# Minibinder substitutions against orotidine-5'-phosphate decarboxylase

Target, orotidine-5'-phosphate decarboxylase: MNYCESLIYNSRKYKSIVCMGLDPVLEDIPIRKDSIRNTIVAFYEGILNKCLQNHIYPACVKPNYAFYAQYGIEGLHALCDVITLFGNEGLPVILDVKRGDIGKTAIAYAKESFEFFKADAVTLSPYLGFDSIKPFTSNYPDKGYYILVKTSNKSSSEIQDIVVNNEPLYLLIAKKLIEWYAPGIGAVVGATFPQQLNDIITVFEESGKDIPLLIPGIGTQGGDMEAVIKILNNSKNKGLHRVNASSSINYAYKESQYHNKNFDEAAVEALKILNETLGY

Starting binder: MSALDDLRERVREYVEWKRGSRYSRRAFHNHADYFRELADRAGMADISDEELRALVDEVLDEYGI

Structure prediction before any mutation:
């Protein structure tokens, strides 16, 4: 089984295409333990255990390195613990680091991601070119590598929409992924620009290569859920792609519709609704 | 190679691949439906769940999992 085959397998097994973010903000965690590390771990353990109890799952999880590193060494210990927690249940882990470096530096980041953290996939910036990608794909050929193509943030257009040789830069980057192709190369494509999402999927499908998408921005950055659902339903392989949601699941307990629910119950209900909305 | 030997090698390939992940023995058992798919591909479609689990556990023991 390669990484892309595992995406299809996991979408069927978990009845989901949701990538659940694991992005702790201590102020938003409604429980406290004796340390930052134990607080973060207990929070995500609570959510995971409720997923298991109710048989409601994401297809994978995505911790962002920054939300752990902001708490220093204790935070990084929590990152290791959280990766182990979900890995012990067989849920794939995408380590969101957005690495963009070359040479020995890129090799060190690949070792950190795939040997130290033992993530199943990583996020990478294409800005430095293939020299920043090849150390990951060549040394760790069985992994996933989600390369930034079009990000969901408002300012993405300042660089990514610049027209070069009569094409927007994000399409030129999409074509570079095809040129650089190795099994497990995927793309980060935001939900906030549905026409651009459709254009990128079209380019990848016309290439005949299986390029999985990681689609952030659906719930809180003006994402158009209906447009994304339509695009994914019309795609060749919906189960290849992942729709990312983080705070809308993790902190669902804060929403008025979930008052009187414990944080773990609210998270699983939000996850259930998102799975159903995506057709699962 | 016998059908049993083919199945064992397919299980080894999967376990070796997932050694790069944080998979515990429980994680592998949670993916028992994939091991059933491997059994079907190896021509072992009538292997019992108990026998398949035992074969998987033997391979996991080889990897120290």
């Amino acid at each position: 089984m390669n990484y892309c085959e595992s995406l299809i397998y996991n979408s069927r097994k978990y009845k989901s295409i949701v990538c659940m973010g694991l992005d702790p903000v201590l102020e938003d965690i409604p429980i406290r333990k004796d340390s930052i590390r134990n607080t973060i771990v207990a929070f995500y353990e609570g959510i995971l255990n409720k997923c298991l109890q109710n048989h409601i799952y994401p297809a994978c999880v995505k911790p962002n390195y920054a939300f752990y590193a902001q708490y220093g060494i204790e935070g990084l210990h929590a990152l290791c613990d959280v990766i182990t927690l979900f890995g012990n249940e067989g849920l794939p882990v995408i380590l969101d680091v957005k690495r963009g470096d070359i040479g020995k530096t890129a090799i060190a980041y690949a070792k950190e991601s795939f040997e130290f953290f033992k993530a199943d996939a990583v996020t990478l910036s294409p800005y430095l070119g293939f020299d920043s990608i090849k150390p990951f794909t060549s040394n760790y050929p069985d992994k996933g590598y989600y390369i930034l193509v079009k990000t969901s943030n408002k300012s993405s257009s300042e660089i990514q929409d610049i027209v070069v040789n009569n094409e927007p830069l994000y399409l030129l980057i999409a074509k570079k992924l095809i040129e650089w192709y190795a099994p497990g190369i995927g793309a980060v494509v935001g939900a906030t620009f549905p026409q651009q999402l459709n254009d990128i999927i079209t380019v990848f499908e016309e290439s005949g290569k299986d390029i999985p998408l990681l689609i952030p921005g659906i719930g809180t950055q003006g994402g158009d859920m209906e447009a994304v659902i339509k695009i994914l339903n019309n795609s060749k392989n919906k189960g290849l792609h992942r729709v990312n949601a983080s705070s809308s699941i993790n902190y669902a307990y804060k929403e008025s519709q979930y008052h009187n629910k414990n944080f773990d119950e609210a998270a699983v209900e939000a996850l259930k609704i998102l799975n159903e909305t995506l057709g699962y | 190679m016998s059908a049993l030997d083919d199945l064992r090698e397919r299980v080894r390939e999967y376990v070796e691949w997932k050694r790069g992940s944080r998979y515990s023995r429980r994680a592998f058992h949670n993916h028992a439906d994939y091991f059933r798919e491997l059994a079907d591909r190896a021509g072992m479609a009538d292997i019992s769940d108990e026998e398949l689990r035992a074969l998987v556990d033997e391979v996991l023991d080889e990897y120290g999992i």

All structures and binding effects described here were computed rather than measured.

Design 1. Tyr23→Phe changed a binder loop residue that lay against the target's Gly90 and hydrogen-bonded to its backbone. The modelled interface improved, and the substitution was kept. Phe23 still rested on Gly90, suggesting that the ring mattered more than the hydroxyl. Elsewhere, binder Arg22 reached target Gly87, while binder Ser21 and Asn30 lost hydrogen bonds to target Asp120 and Glu89, respectively.

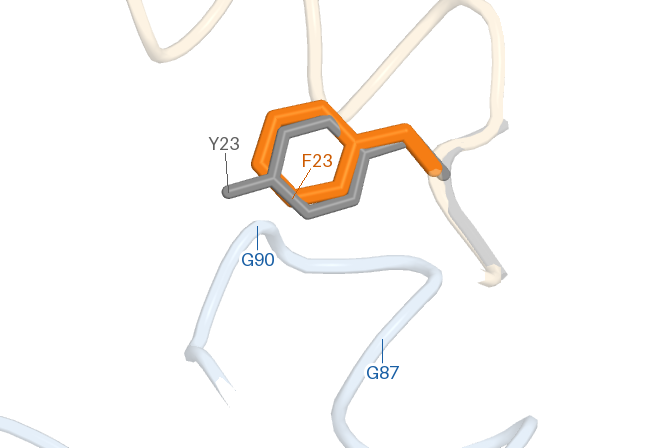
Tyr23→Phe beside target Gly87 and Gly90, with the old side chain gray, the new one orange and target residues blue. Only one of the repeated predictions is pictured each time, with dashes for its possible hydrogen bonds; the discussion ignores those that don't recur across predictions.

Design 2. Phe23→Met replaced the ring on target Gly90, and Ala27→Arg altered a helix 2 residue whose backbone bonded to that of target Asn88. The pair was predicted to bind far worse than design 1, with no reliable placement on the target. Losing the flat ring or crowding the backbone contact could each have been responsible.

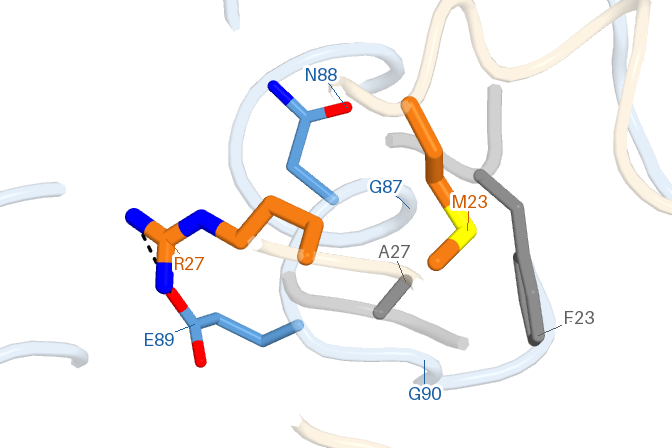
Phe23→Met and Ala27→Arg near target Gly87, Asn88, Glu89 and Gly90.

Design 3. Trp17→Gln was combined with Ser21→Phe. Trp17, in helix 1, covered target Met1, Asn2, Ser6 and Asp142 and bonded to the Asp142 backbone; loop residue Ser21 only grazed target Lys118, Asp120 and Lys143. Predicted binding fell sharply, and the binder's position became uncertain. Glutamine may have offered too little nonpolar surface, or phenylalanine too much bulk.

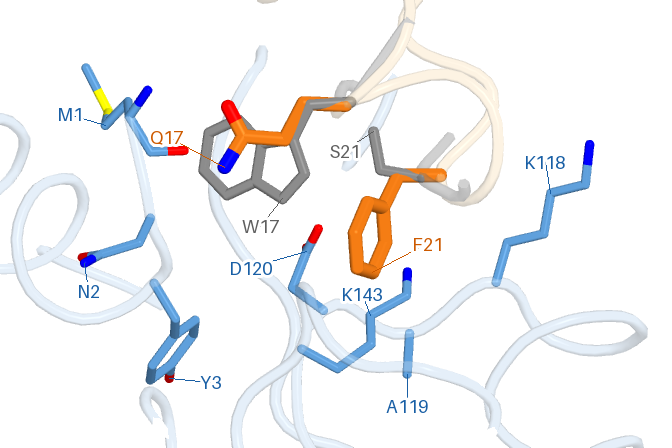
Trp17→Gln and Ser21→Phe, overlaid on the earlier pose, near target Met1, Asn2, Lys118 and Asp120.

Design 4. Glu13→Ala shortened a helix 1 side chain that had no consistent contact with the target. The substitution was computed to be unfavorable, and no dependable pose emerged. The contacts did not explain this result.

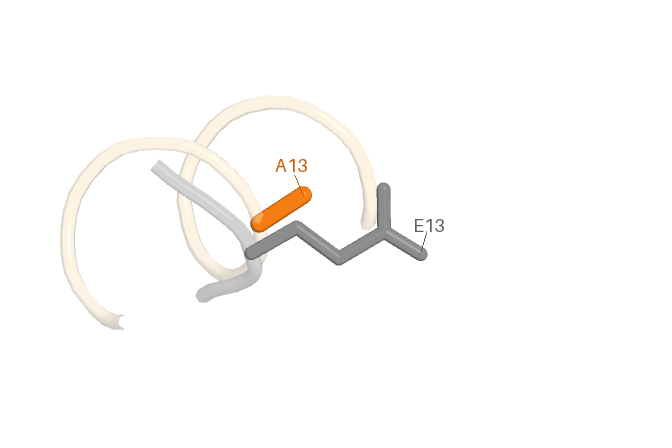
Glu13→Ala, with no target residue near enough to draw.

Design 5. Tyr34→Trp enlarged a helix 2 ring that sat against target Met1 and Tyr9. The modelled interface deteriorated. Tryptophan touched the same two residues, so its extra size apparently bought nothing, though the contacts left the decline itself unexplained.

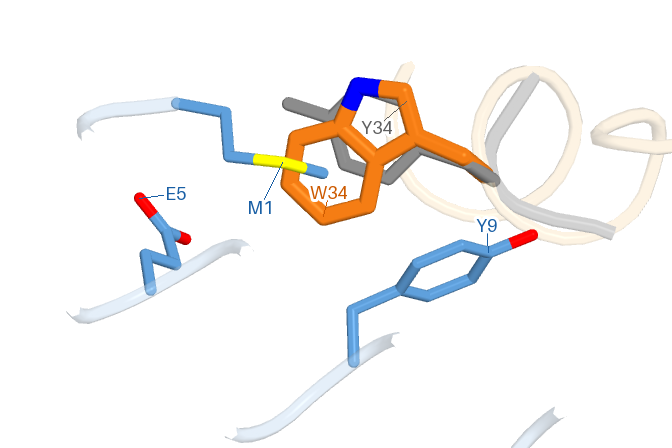
Tyr34→Trp beside target Met1, Glu5 and Tyr9.

Design 6. Arg22→Phe replaced a loop residue that stretched across target Ile83, Thr84, Gly87 and Lys118 and hydrogen-bonded to the backbones of Phe116 and Phe117. This was predicted to diminish binding, and the model could not place the binder with confidence. A broad, rigid ring may have fitted poorly where a flexible chain had been accommodated.

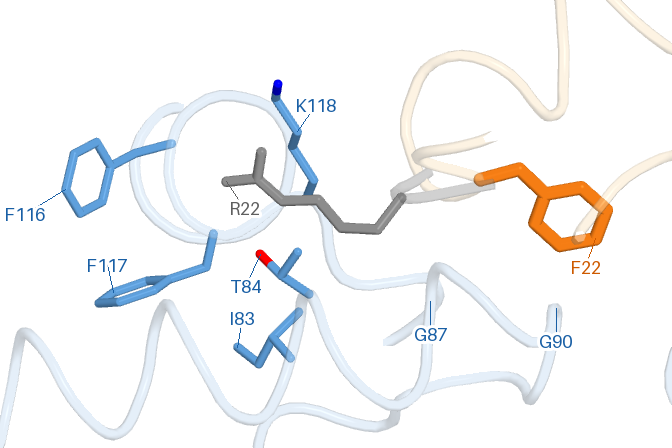
Arg22→Phe among target Ile83, Thr84, Gly87, Phe116, Phe117 and Lys118.

Design 7. Arg26→Ala removed a helix 2 side chain that leaned on target Glu89 and formed a salt bridge with it. The computed effect was strongly unfavorable, leaving no well-defined complex. Because this was the only substitution, it pointed to arginine's reach and positive charge as an important anchor on Glu89.

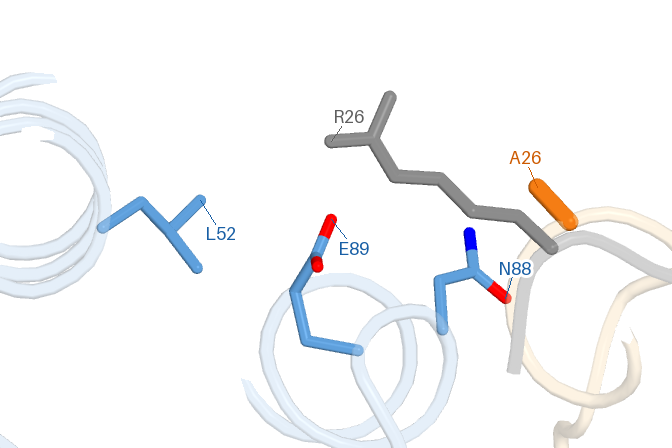
Arg26→Ala near target Leu52, Asn88 and Glu89.

Design 8. Lys18→His in helix 1 came with Asp33→Thr in helix 2. Lys18 formed a salt bridge with target Asp120, while Asp33 formed one with target Lys13 and both touched and hydrogen-bonded to target Tyr9. The design was predicted to bind much worse and had no trustworthy pose. Both replacements were largely uncharged, so lost charge pairing was a likely cause, although their shares could not be separated.

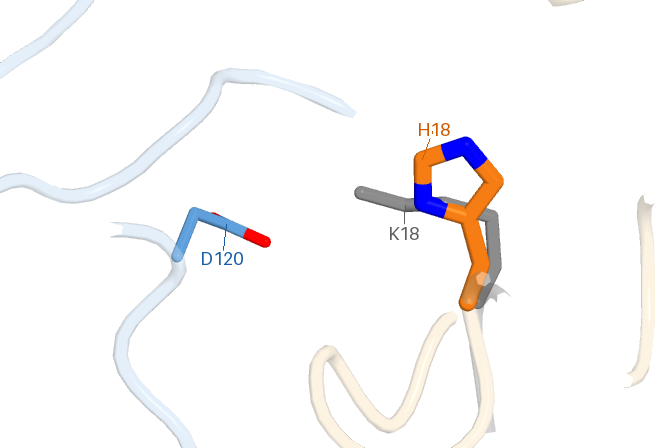
Lys18→His, overlaid on the earlier pose, beside target Asp120.

Design 9. Phe23→Leu changed the loop residue on target Gly90, and Glu37→Asp shortened a helix 2 residue that just brushed target Arg12. The modelled interface deteriorated severely, and the docking became unreliable. As in design 2, a flat ring may have suited the exposed glycine backbone better than an aliphatic chain, but again a second substitution clouded the reading.

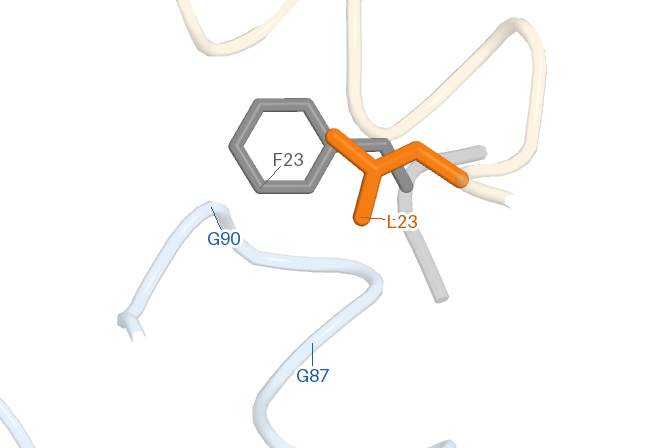
Phe23→Leu near target Gly87 and Gly90.

Design 10. Trp17→Phe altered the helix 1 ring over target Met1, Asn2, Ser6 and Asp142, and Ser21→Thr added a methyl group to the loop residue skimming target Lys118, Asp120 and Lys143. Together they were predicted to boost binding greatly, making this the best design so far. Phe17 gave up the bond to the Asp142 backbone but kept the packing and added target Tyr3. Thr21 settled against Asp120, and binder Asn30 regained its hydrogen bond to target Glu89. A snugger fit at either position could have accounted for the gain.

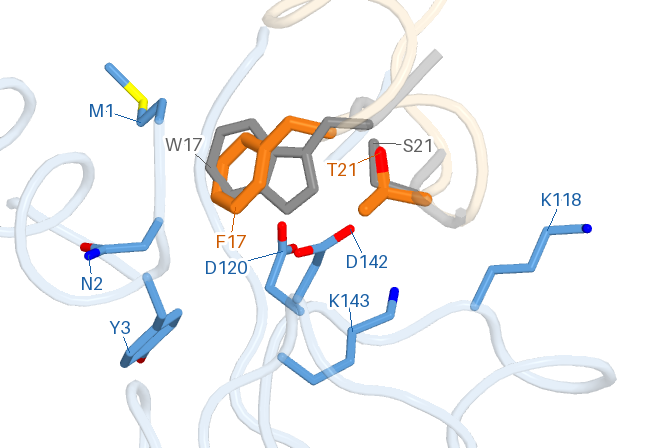
Trp17→Phe and Ser21→Thr near target Met1, Asn2, Tyr3, Asp120 and Asp142.

Design 11. Arg22→Ala trimmed the loop side chain that lay across target Ile83, Thr84, Gly87 and Lys118 and, at this stage, bonded to the Phe116 backbone. The result was predicted to bind better than design 10 and was carried forward. Ala22 touched Ile83 and formed a backbone-to-backbone hydrogen bond with Lys118. Binder Ser24 gained a hydrogen bond to target Asn88 and binder Ala27 packed against it, while binder Gly20 lost its bond to target Lys143. A small residue probably let the loop seat more closely, which phenylalanine in design 6 would not have allowed.

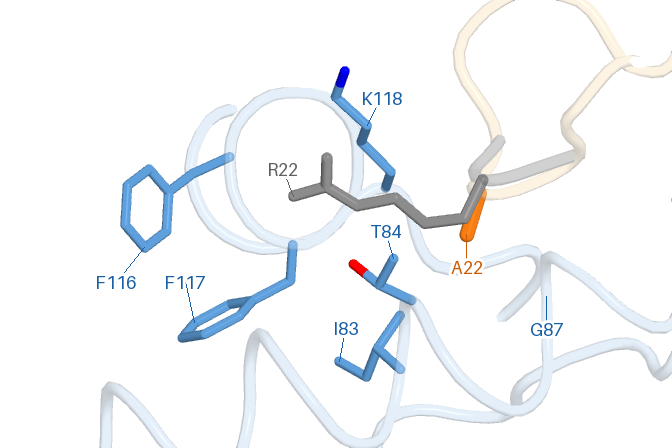
Arg22→Ala among target Ile83, Thr84, Gly87, Phe116 and Lys118.

Design 12. Tyr14→Phe took the hydroxyl from a helix 1 residue touching target Met1, and Ala27→Gly took the methyl from the helix 2 residue on target Asn88. The combination was computed to be unfavorable relative to design 11. Phe14 still met Met1, and Gly27 kept the backbone bond to Asn88 but lost the packing. Binder Ser24 lost its bond to Asn88, and binder His31 lost those to the target's Tyr14 and Gly90. Glycine may have loosened helix 2, though the missing hydroxyl could also have contributed.

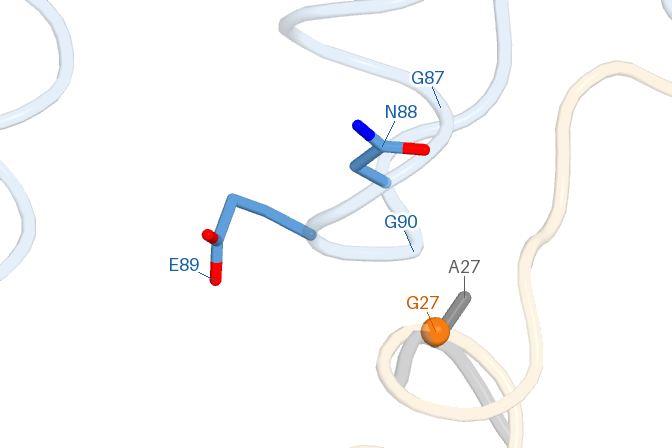
Ala27→Gly near target Gly87, Asn88, Glu89 and Gly90.

Design 13. Thr21→Phe enlarged the loop residue on target Asp120. Asn30→Thr changed a helix 2 residue that hydrogen-bonded to target Glu89, at both side chain and backbone, and through its own backbone to target Lys13. Predicted binding dropped steeply, with no convincing pose. Crowding near Asp120 and loss of the amide's bonds were both plausible causes.

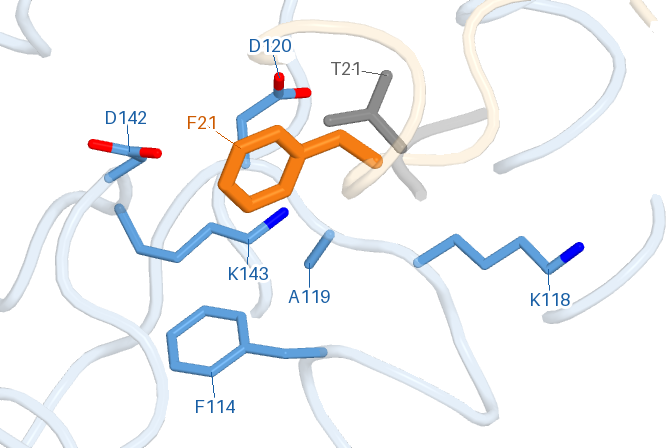
Thr21→Phe, overlaid on the earlier pose, near target Lys118, Asp120 and Lys143.

Design 14. Asp5→Glu and Glu13→Ala changed two helix 1 residues without lasting target contacts. The modelled interface was essentially unchanged, and design 11 remained the best design so far. Neither new residue engaged the target. The penalty seen for Glu13→Ala in design 4 therefore seemed to depend on the rest of the sequence.

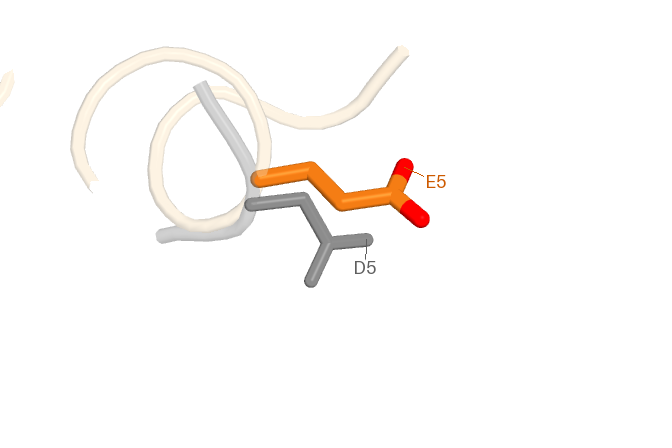
Asp5→Glu, with no target residue close enough to show.

Design 15. Phe17→Asn replaced the helix 1 ring on target Met1, Asn2, Tyr3, Ser6 and Asp142. Arg26→Tyr replaced the helix 2 residue that lay along target Asn88 and paired with Glu89. The design was predicted to bind far worse and found no secure position. Either loss might have sufficed, since it echoed both the polar replacement in design 3 and the charge removal in design 7.

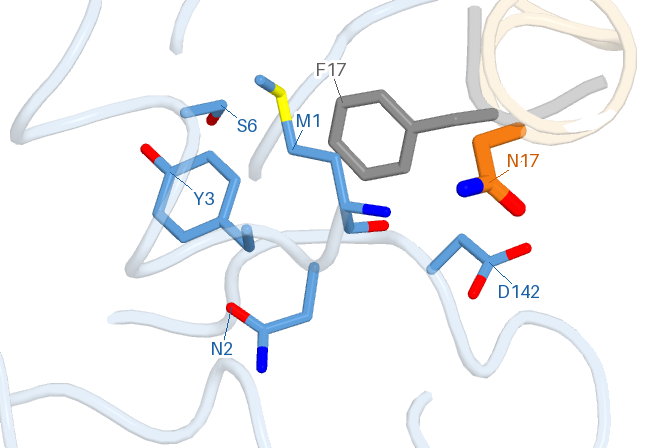
Phe17→Asn, overlaid on the earlier pose, near target Met1, Asn2, Tyr3, Ser6 and Asp142.

Design 16. Thr21→Met lengthened the loop residue on target Asp120, and Arg26→His changed the helix 2 partner of target Asn88 and Glu89. The pair was computed to be highly unfavorable. Met21 touched Asp120 and also target Lys143, while His26 contacted and hydrogen-bonded to Glu89 without a salt bridge. Binder Ala27 lost its backbone bond to Asn88, and binder Asn30 lost a bond to Glu89. Histidine was probably a poor stand-in for arginine, although methionine may also have shifted the loop.

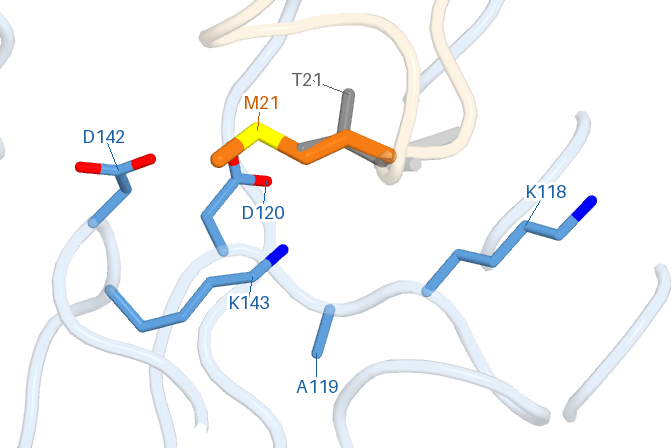
Thr21→Met near target Lys118, Asp120, Asp142 and Lys143.

Design 17. Thr21→Ile and Ser24→Ile changed two loop residues, the first resting on target Asp120 and the second touching and hydrogen-bonding to target Asn88. The substitutions were predicted to diminish binding drastically, and the pose could not be determined reliably. Both put larger nonpolar groups in place of hydroxyl-bearing ones beside polar target residues, a likely mismatch at either site.

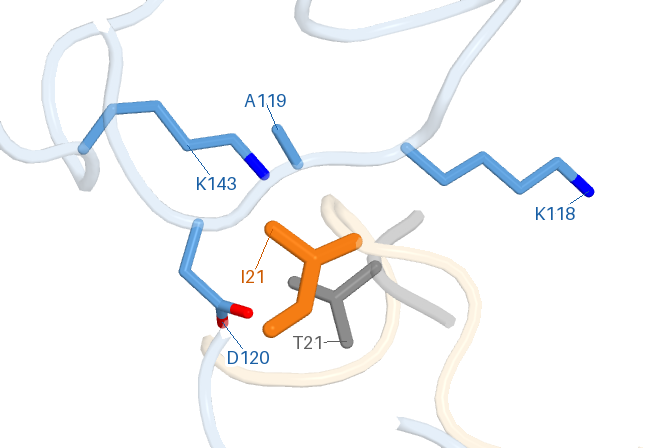
Thr21→Ile, overlaid on the earlier pose, near target Lys118, Asp120 and Lys143.

Design 11 was the best overall, carrying Trp17→Phe, Ser21→Thr, Arg22→Ala and Tyr23→Phe. It was predicted to bind far better than the starting binder, with a confidently modelled interface.

Final binder: MSALDDLRERVREYVEFKRGTAFSRRAFHNHADYFRELADRAGMADISDEELRALVDEVLDEYGI

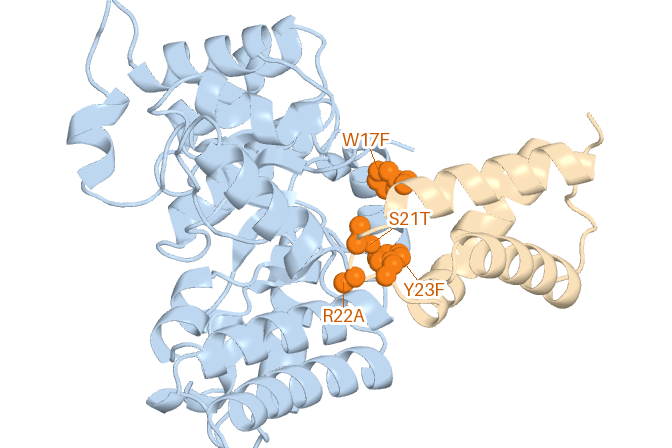
The final complex, with the target pale blue, the binder pale orange and side chains that differ from the start as orange spheres.

The predictions favored moderately sized aromatic residues on the binder: Phe17 over the target's N-terminus and Asp142, Phe23 on target Gly90, and tyrosine rather than tryptophan at position 34 against target Met1 and Tyr9. They also favored small residues in and just after the loop, with Thr21 on target Asp120, Ala22 on target Ile83 and Lys118, and Ser24 and Ala27 on target Asn88.

Among the charge pairs, binder Arg26 with target Glu89 had the clearest support. The final model also paired binder Lys18, Asp33 and Glu37 with target Asp120, Lys13 and Arg12, respectively, while binder Asn30 and His31 hydrogen-bonded around target Lys13, Tyr14, Glu89 and Gly90.

The predictions argued against removing Arg26 or placing a bulky ring at position 22. More tentatively, because the evidence came from paired substitutions, they disfavored polar residues at 17, aliphatic ones at 23, large nonpolar ones at 21 or 24, glycine or arginine at 27, and loss of the polar contacts at 18, 30 and 33.